Which side chains suit a strand-rich face of Ketohydroxyglutarate aldolase?

The surface in question is a largely greasy patch on the target, built from neighbouring strands and the loops beside them, with polar and acidic residues around its margins. The target is Ketohydroxyglutarate aldolase from Corallococcus, and the sequence shown may be only one domain of it. The binder is a nanobody, a single antibody domain that reaches its target mainly through three variable loops.

Target sequence: MSKDVTVNVLIADPFLERIDGVVSGLRAAGLRDITVLAEVGLVQGVAREDTLAGLERVPGVSAVERSREVRVPPPGSETQ

Starting binder sequence: QVQLQESGGGLVQAGGSLRLSCAASGSRVDDMRVGWYRQAPGKQRELVAVIILGITDYADSVKGRFTISRDNAKNTVYLQMDSLRPEDTAVYYCNARDLLNPRDDYWGQGTQVTVSS

In silico complex, binder last:
Amino acid sequence: MSKDVTVNVLIADPFLERIDGVVSGLRAAGLRDITVLAEVGLVQGVAREDTLAGLERVPGVSAVERSREVRVPPPGSETQ
Amino acid sequence: QVQLQESGGGLVQAGGSLRLSCAASGSRVDDMRVGWYRQAPGKQRELVAVIILGITDYADSVKGRFTISRDNAKNTVYLQMDSLRPEDTAVYYCNARDLLNPRDDYWGQGTQVTVSS
């Protein structure tokens, strides 16, 4: 059973002026809870793990990376 | 006001390595999209590598040879360039956009990389 993961999607530079079309493609490919940081070319959201390859094929997507699982940092570690 | 200072360029033989540095002041590199661009004479400036949050990406022509990284303690982004080829010869520019002020676009003055055959 595939789980939901948080993903960061980097938009290719030539598509930044048309990012709304890329976002529509990402939504159709299964990306949900979408936040768009248009001026830095980043789209964030949630997707099922088994759909990540589909997100990578959306025209205008340069990279898709899942967020690391969030853990409480060990005492004394730097978190920046 | 964000300022970017590139360093690390120079002349190197084909097959060699260089590490470029982009030192930032006025904002935190971990809050920025930082990219390395290059421009060879007579050509358009092209994106070589980019780092934003936990994402890195590369132009196809440099994948497997170049690595972008970030040192938050030194507020600096690096481009490690390995297996250099004559076609990598260009002026390399650091570019940054601040996630908190994303309309502000910052460029360094560039550093020359020359790869001899």
């Amino acid at each position: 059973m595939s789980k939901d993961v948080t993903v960061n999607v980097l938009i290719a530079d030539p598509f930044l002026e048309r990012i709304d079309g890329v976002v529509s493609g990402l939504r159709a490919a299964g990306l949900r809870d979408i936040t768009v940081l248009a001026e830095v070319g980043l789209v964030q959201g949630v997707a099922r793990e088994d759909t990540l390859a589909g997100l990578e094929r959306v025209p205008g997507v340069s990279a898709v990376e899942r967020s690391r699982e969030v853990r409480v940092p060990p005492p004394g570690s730097e978190t920046q | 006001q964000v300022q970017l200072q590139e360093s690390g360029g120079g002349l190197v033989q084909a097959g060699g390595s260089l590490r470029l540095s982009c030192a930032a002041s006025g904002s935190r590199v971990d809050d920025m999209r930082v990219g390395w661009y290059r421009q060879a004479p007579g050509k358009q400036r092209e994106l070589v590598a980019v780092i934003i949050l936990g994402i890195t990406d590369y132009a196809d022509s440099v994948k497997g040879r170049f690595t972008i990284s970030r040192d938050n303690a030194k507020n600096t982004v690096y481009l490690q360039m390995d297996s250099l080829r004559p076609e990598d010869t260009a002026v390399y520019y650091c570019n940054a956009r601040d996630l908190l002020n994303p309309r502000d676009d910052y460029w360094g003055q560039g550093t020359q990389v020359t790869v001899s055959s």

Residues are numbered sequentially along each chain, not by an antibody scheme. On the target, Asn8, Val9 and Leu10 lie on one strand, Leu37 and Leu42 on strands flanking a loop that holds Glu39 and Val40, and Ser62, Ala63, Val64 and Glu65 on another strand. Ala12 sits in a loop and Asp13 in a helix. On the binder, the first loop includes residues 28 to 33, the second 52 to 57, and the third 97 to 105.

Everything below, structures and outcomes alike, is a structure prediction model's opinion of the interface; nobody has measured it at the bench. The model does not place the starting binder confidently, so its contacts cannot be read. That binder is the first running best, and each variant is compared with whichever design holds that place at the time.

1. What is the expected affinity change for the G54R, I55G, R103K variant, which alters two neighbours in the second loop and one residue in the third? A decrease, by prediction, so the start remains the running best. Neither version has a trustworthy placement, so no contact explains the result. One possible reason is that glycine at 55 removes a greasy side chain that a greasy surface could use. The three mutations came together, and none can be blamed alone.

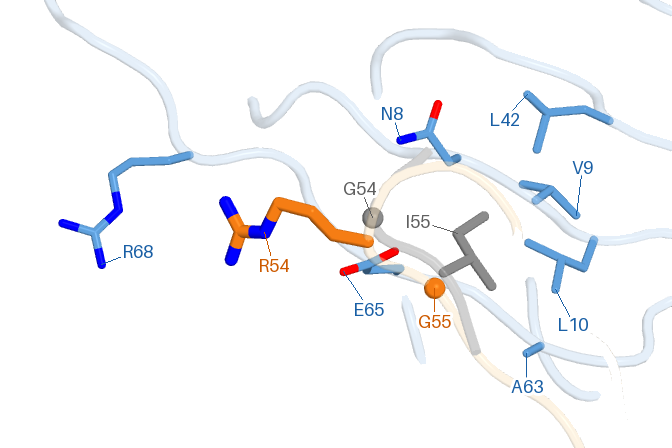
Close-up of I55G and G54R, with the old side chains gray, the new ones orange and target residues including Asn8, Leu10, Ala63, Glu65 and Arg68 blue. The close-ups each come from a single predicted structure, whose polar contacts are dashed; the text follows the consensus of the predictions, so the two can differ.

2. How should the R33Q variant, a single mutation in the first loop, be ranked against the running best in binding the target? Below it, the model predicts, and the start is kept. Arginine carries a positive charge and glutamine does not, so the lost charge may matter near a surface with acidic residues. That is only an inference, because neither placement is reliable enough to show what residue 33 touches.

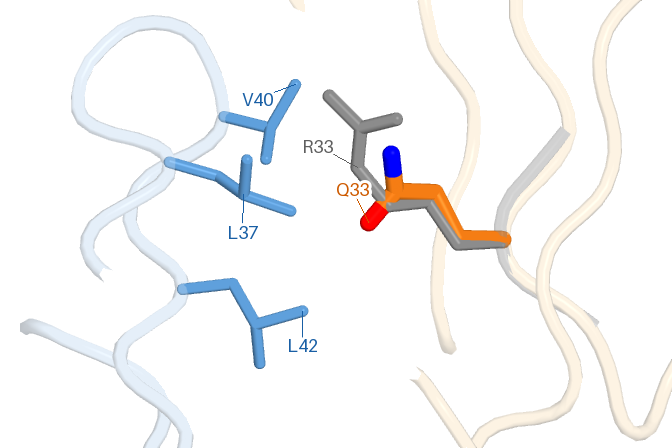
Close-up of R33Q, the old binder laid onto the new pose, with target residues Leu37, Val40 and Leu42.

3. Would the I52V variant, changed at the beginning of the second loop, bind the target less well than the running best? No, about as well, according to the prediction, and the start stays in place. Isoleucine and valine are both greasy and both branch close to the backbone, which may be why the swap is tolerated. With no dependable pose for either, the contacts cannot confirm it.

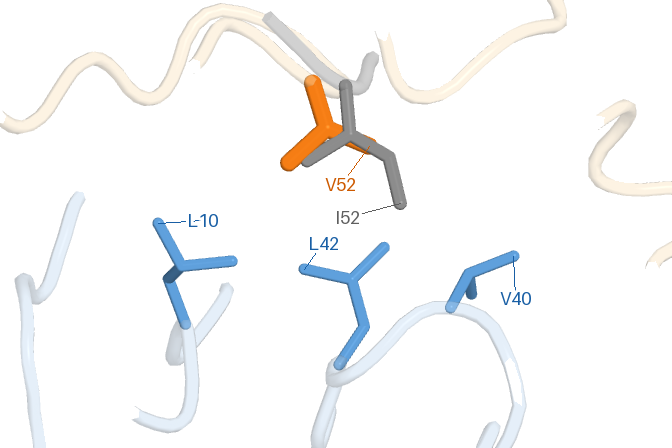
Close-up of I52V, with target residues Leu10, Val40 and Leu42.

4. What is the expected affinity change for the R33A, I55L, L99S variant, with one mutation in each loop? A decrease is predicted, and the start is still the one to beat. The mutations remove a charge at 33, exchange one greasy side chain for another at 55, and put a small polar residue in place of leucine at 99. The first and last of these look the more disruptive on chemistry alone, but the model's placements are too uncertain to say which mattered.

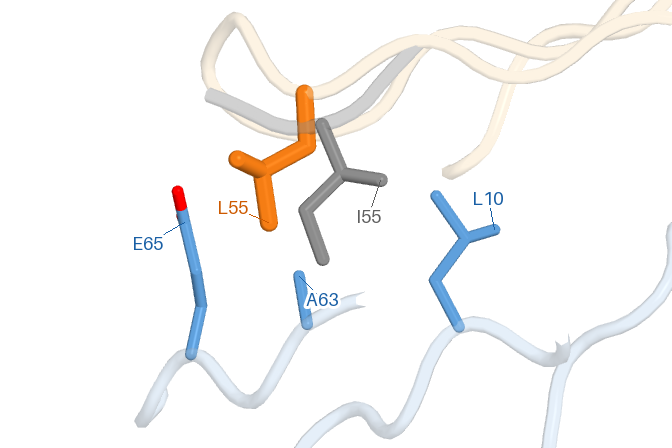
Close-up of I55L, the old binder laid onto the new pose, with target residues Leu10, Ala63 and Glu65.

5. How should the I52Q, T56D, P102T variant, with two mutations in the second loop and one in the third, be ranked against the running best? Below it, by prediction, so the start is retained. Glutamine at 52 is polar where valine, another greasy residue, was tolerated, which may be part of the cost. Aspartate at 56 and threonine at 102 changed at the same time, and no reliable contacts separate the three.

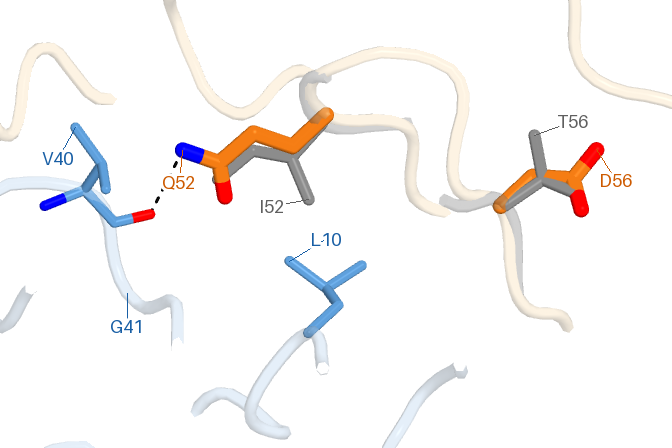
Close-up of I52Q and T56D, the old binder laid onto the new pose, with target residues Leu10, Val40 and Gly41.

6. Would the I55L variant, this time with no other mutation, bind the target less well than the running best? No, it is predicted to bind far better, and it becomes the running best. The starting Ile55 had no readable contacts, whereas Leu55 now packs against the target's Asn8, Leu10, Ala63, Val64 and Glu65. Leucine's differently branched side chain may simply fit this patch better than isoleucine's. The same mutation sat in a losing trio earlier, which suggests that R33A, L99S or both did the harm there.

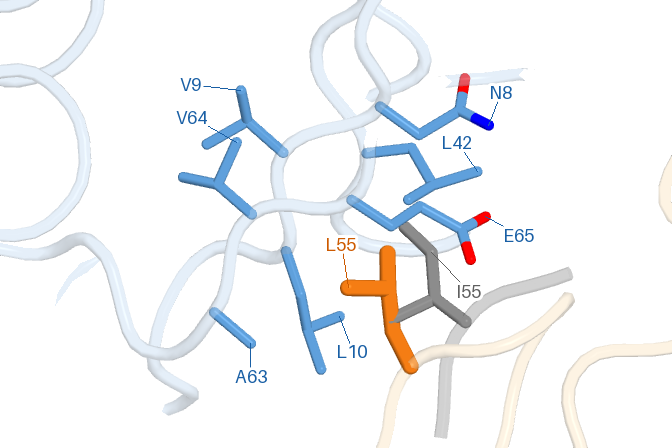
Close-up of I55L, with target residues Asn8, Val9, Leu10, Leu42, Ala63, Val64 and Glu65.

7. What is the expected affinity change for the M32Y, L55M, P102L variant, with one mutation in each loop? An increase, the model predicts, and this variant becomes the running best. Met55 keeps all of Leu55's packing partners. At 102, proline touched only the target's Glu39, while leucine packs against Leu37, Glu39 and Val40. Residue 32 has no lasting contact before or after. The wider greasy contact from Leu102 is a plausible source of the gain, though the mutations were not tested apart.

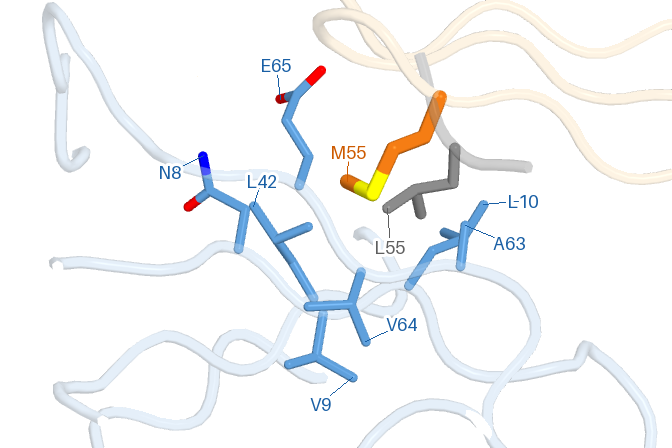
Close-up of L55M, with target residues Asn8, Val9, Leu10, Leu42, Ala63, Val64 and Glu65.

8. How should the D31Y, R33Y, G54K variant, with two mutations in the first loop and one in the second, be ranked against the running best? Far below it, by prediction, so the running best is unchanged. In that design, Asp31 forms a salt bridge with the target's Arg71, Arg33 packs on Val40, and the backbone of Gly54 hydrogen-bonds to Glu65. The variant has no confident placement, so the fate of each contact is unknown. Tyrosine at 31 cannot replace aspartate's charge, which may account for part of the loss.

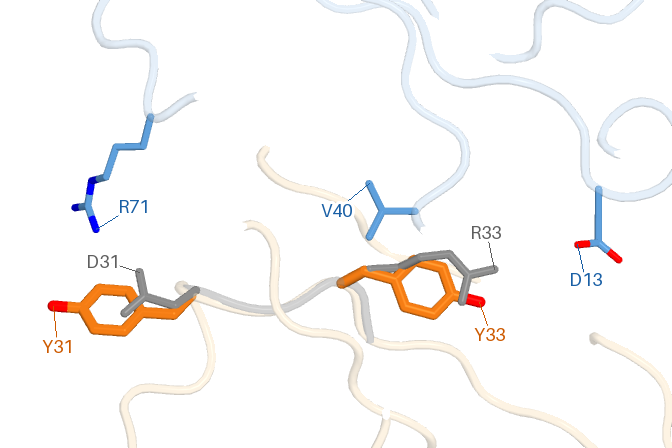
Close-up of R33Y and D31Y, the variant laid onto the earlier design's pose, with target residues Asp13, Val40 and Arg71.

9. Would the L53V, R97G, N101Q variant, with one mutation in the second loop and two in the third, bind the target less well than the running best? Yes, far less well, according to the model, and the running best stands. There, Leu53 packs on the target's Asn8, and Arg97's side chain hydrogen-bonds to the backbone of Glu39; Asn101 makes no lasting contact. Glycine has no side chain with which to keep Arg97's bond, a likely but unproven part of the cost. The variant's own pose is not reliable.

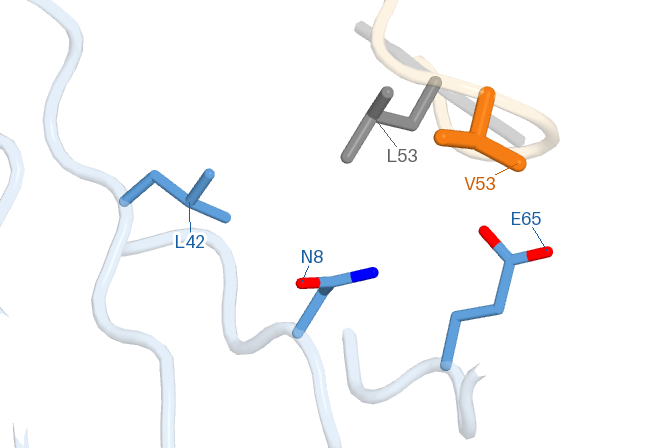
Close-up of L53V, with target residues Asn8, Leu42 and Glu65.

10. What is the expected affinity change for the G54R, M55I, D57A, L100R variant, with three mutations in the second loop and one in the third? A large decrease is predicted, and the running best is kept. Before the change, Met55 packs widely across the greasy patch, Gly54's backbone bonds to Glu65, and Asp57 hydrogen-bonds to and packs on Ser62. Leu100 has no steady contact. Alanine at 57 cannot make aspartate's side-chain hydrogen bond, which may contribute, but no confident pose shows how the four mutations share the damage.

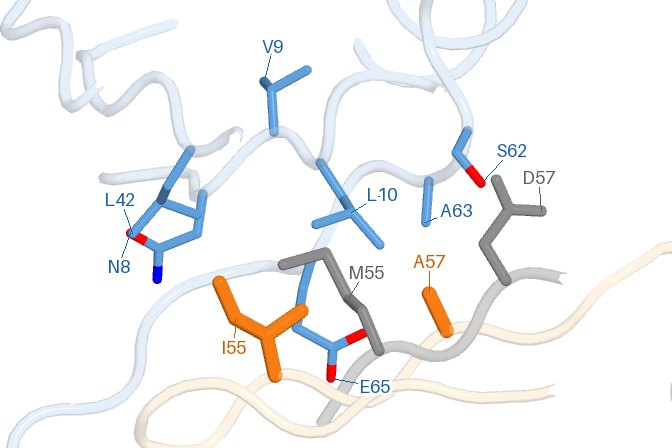
Close-up of M55I and D57A, with target residues including Asn8, Leu10, Ser62, Ala63 and Glu65.

11. How should the L53S variant, a lone mutation in the second loop, be ranked against the running best? Far below it, the prediction says, so nothing is carried forward. Leu53 packs on the target's Asn8; Ser53 gives that up and hydrogen-bonds to Glu65 instead. The new bond evidently does not compensate in the model's view, perhaps because serine is too small and polar to replace leucine's greasy bulk.

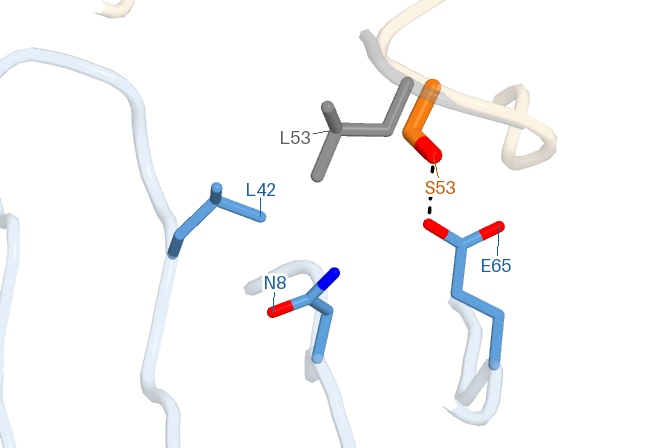
Close-up of L53S, with target residues Asn8, Leu42 and Glu65.

12. Would the I52L, D57W, R97Y variant, with two mutations in the second loop and one in the third, bind the target less well than the running best? Yes, far less well, by prediction, and the running best holds. Leu52 keeps Leu10 and Leu42 but loses Val40. Trp57 packs on Ala12, Asp13 and Ser62 without Asp57's hydrogen bond, and Tyr97 packs on Glu39 and Val40 without Arg97's. The binder also shifts, and Met55 reaches Val9. Losing two polar links for bulkier packing may be a poor trade, though the shared result cannot prove it.

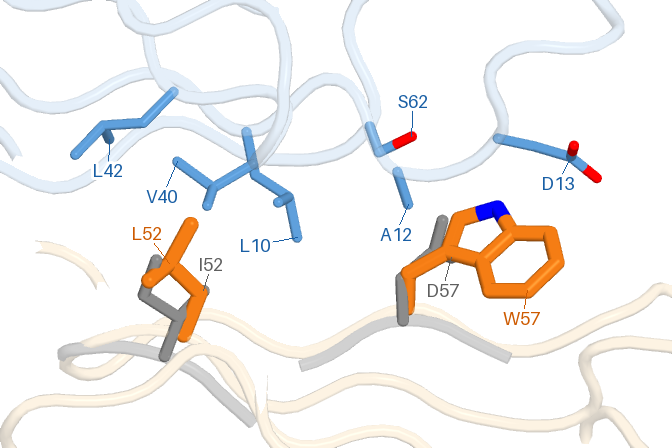
Close-up of D57W and I52L, with target residues Leu10, Ala12, Asp13, Val40, Leu42 and Ser62.

13. What is the expected affinity change for the I52L variant, now tested alone? A decrease, the model predicts, leaving the running best as it was. Leu52 still packs on the target's Leu10 and Leu42 but no longer on Val40. Arg33 gains a salt bridge with Asp13, and Met55 gains Val9, so the contact list does not clearly explain the loss. Leucine is as greasy as isoleucine but branches farther from the backbone, and that difference in shape may be what matters.

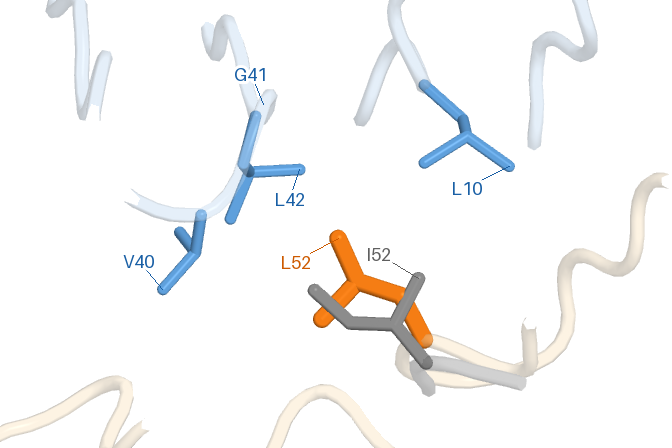
Close-up of I52L, with target residues Leu10, Val40, Gly41 and Leu42.

14. How should the L99D variant, a single mutation in the third loop, be ranked against the running best? Far below it, by prediction, so the running best remains. Both Leu99 and Asp99 pack on the target's Val40, but the binder shifts: Arg97 loses its hydrogen bond to the backbone of Glu39, and Leu102 no longer touches Val40. Arg33 gains a salt bridge with Asp13, which does not rescue the prediction. A negative charge is probably a poor partner for greasy Val40.

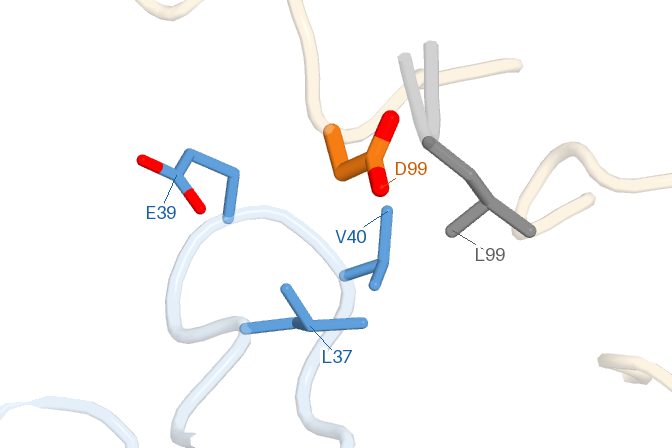
Close-up of L99D, the old binder laid onto the new pose, with target residues Leu37, Glu39 and Val40.

15. Would the D31N, R33K, I52V, L53R variant, with mutations in the first two loops, bind the target less well than the running best? Yes, far less well, the model expects, and the running best is retained. Asn31 loses the salt bridge to Arg71. Lys33 still packs on Val40 and adds a hydrogen bond to its backbone. Val52 keeps Leu10 and Leu42 without Val40, while Arg53 has only marginal contact with Asn8, Gln44 and Glu65. Met55 and Arg97 gain packing on Val9 and Val40. Swapping greasy Leu53 for a charged residue may weigh heavily, but four mutations share the result.

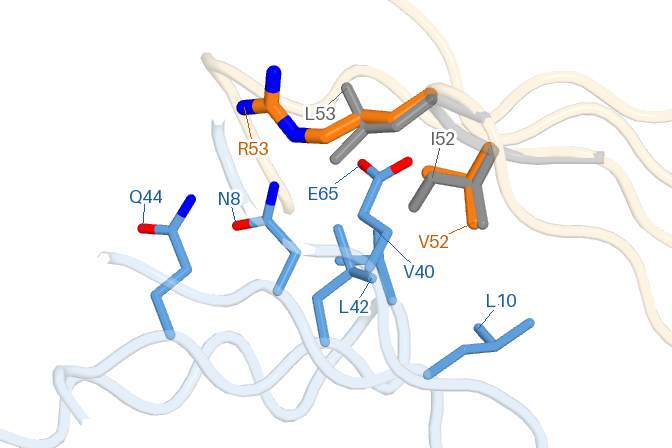
Close-up of I52V and L53R, with target residues Asn8, Leu10, Val40, Leu42, Gln44 and Glu65.

16. What is the expected affinity change for the G54S, M55L, R103K, D104N variant, with two mutations in the second loop and two in the third? A large decrease is predicted, and the running best is not replaced. Ser54 still hydrogen-bonds to the target's Glu65, Leu55 loses only Val64 from Met55's partners, and residues 103 and 104 lack steady contacts throughout. Arg97 even gains packing on Glu39 and Val40. These contacts do not account for so large a drop, and the cause stays open.

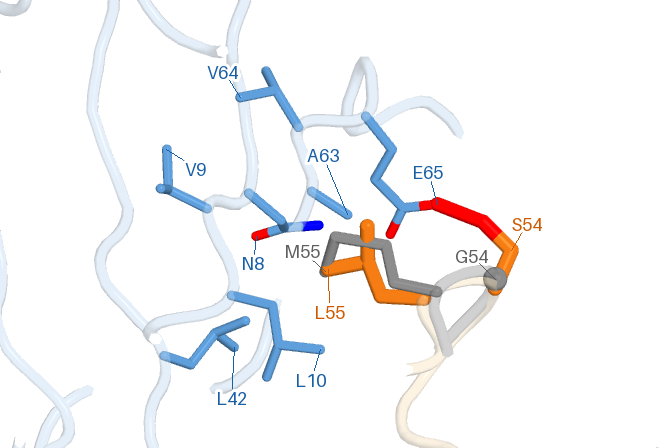
Close-up of M55L and G54S, with target residues including Asn8, Leu10, Ala63, Val64 and Glu65.

17. How should the R28S, D57N, R97K variant, with one mutation in each loop, be ranked against the running best? Far below it, according to the prediction, which leaves the running best in place. Ser28 removes a positive charge that lay close to the target's Arg71, and Asn57 keeps both the hydrogen bond and the packing on Ser62. Lys97 packs on Glu39 and Val40 but loses Arg97's hydrogen bond to the backbone of Glu39. That lost bond is the clearest candidate for the harm, though the mutations were not separated.

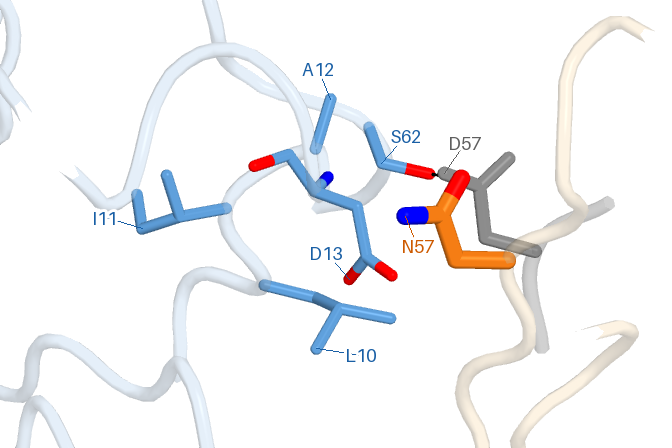
Close-up of D57N, with target residues Leu10, Ile11, Ala12, Asp13 and Ser62.

18. Would the R28S, I52V, T56W, D105N variant, with mutations spread over all three loops, bind the target less well than the running best? No, it is predicted to bind better, and it takes over as the running best. Ser28 relieves the crowding of like charges near Arg71. Val52 keeps Leu10 and Leu42 but not Val40, residue 56 only grazes Leu10 before and after, and residue 105 has no steady contact. The binder shifts, bringing Met55 onto Val9 and Arg97 onto Glu39 and Val40. Easing the charge repulsion may help, but the credit belongs to the group.

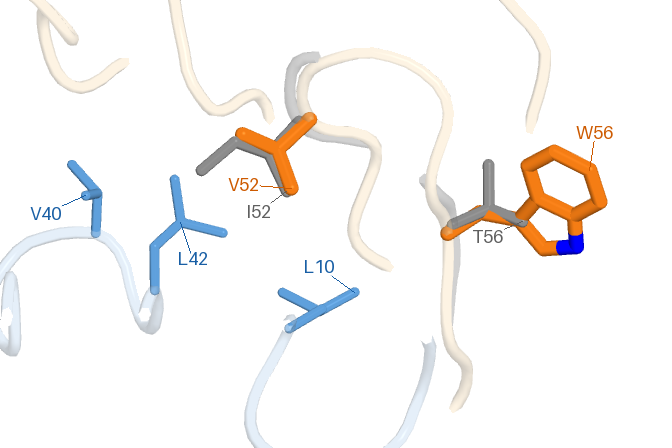
Close-up of I52V and T56W, with target residues Leu10, Val40 and Leu42.

Which design comes out on top? The variant just described is the overall best, predicted to bind far better than the start and placed with confidence. It differs from the start by R28S, M32Y, I52V, I55M, T56W, P102L and D105N.

Best binder sequence: QVQLQESGGGLVQAGGSLRLSCAASGSSVDDYRVGWYRQAPGKQRELVAVIVLGMWDYADSVKGRFTISRDNAKNTVYLQMDSLRPEDTAVYYCNARDLLNLRDNYWGQGTQVTVSS

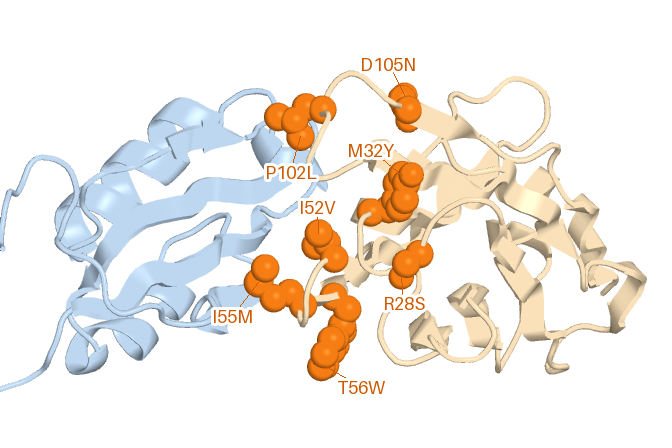
The whole complex, with the target pale blue, the binder pale orange and the side chains that differ from the start shown as orange spheres.

What, then, does this target want from a binder? Above all, the predictions favor a greasy second loop. Position 55 carries the broadest contact, across Asn8, Val9, Leu10, Ala63, Val64 and Glu65, and wants a long, flexible greasy side chain. Leucine alone greatly improved on isoleucine, and methionine serves in the best design, though the two were never compared in isolation. Position 53 wants leucine: serine alone was heavily penalized, and valine and arginine appeared only in losing groups. Position 52 favors isoleucine or valine over leucine, even though valine and leucine show the same loss of Val40, so shape may count for more than the number of contacts.

What belongs around that greasy core? Glycine at 54 lets the backbone bond to Glu65, and every replacement there came in a losing group. Aspartate at 57 pairs with Ser62, but its replacements were never tested alone. Arginine at 97 is favored for its hydrogen bond to the backbone of Glu39 along with its packing; glycine, tyrosine and lysine all appeared in groups that lost. Leucine suits 99, where aspartate alone did badly, and probably 102, where it reaches Glu39 and Val40. Arginine is favored at 33, since glutamine alone fared worse, and the framework residue Leu47 adds packing on Asp13.

What is best avoided? The predictions speak against polar or charged side chains where the binder meets the greasy patch, and they hint that positive charge near Arg71 is unhelpful. Asp31 bonded to Arg71 in an earlier design, but that link is absent from the best design's main contacts, so its value is uncertain. A new contact is no guarantee either: several variants gained packing, hydrogen bonds or salt bridges and were still predicted to bind less well.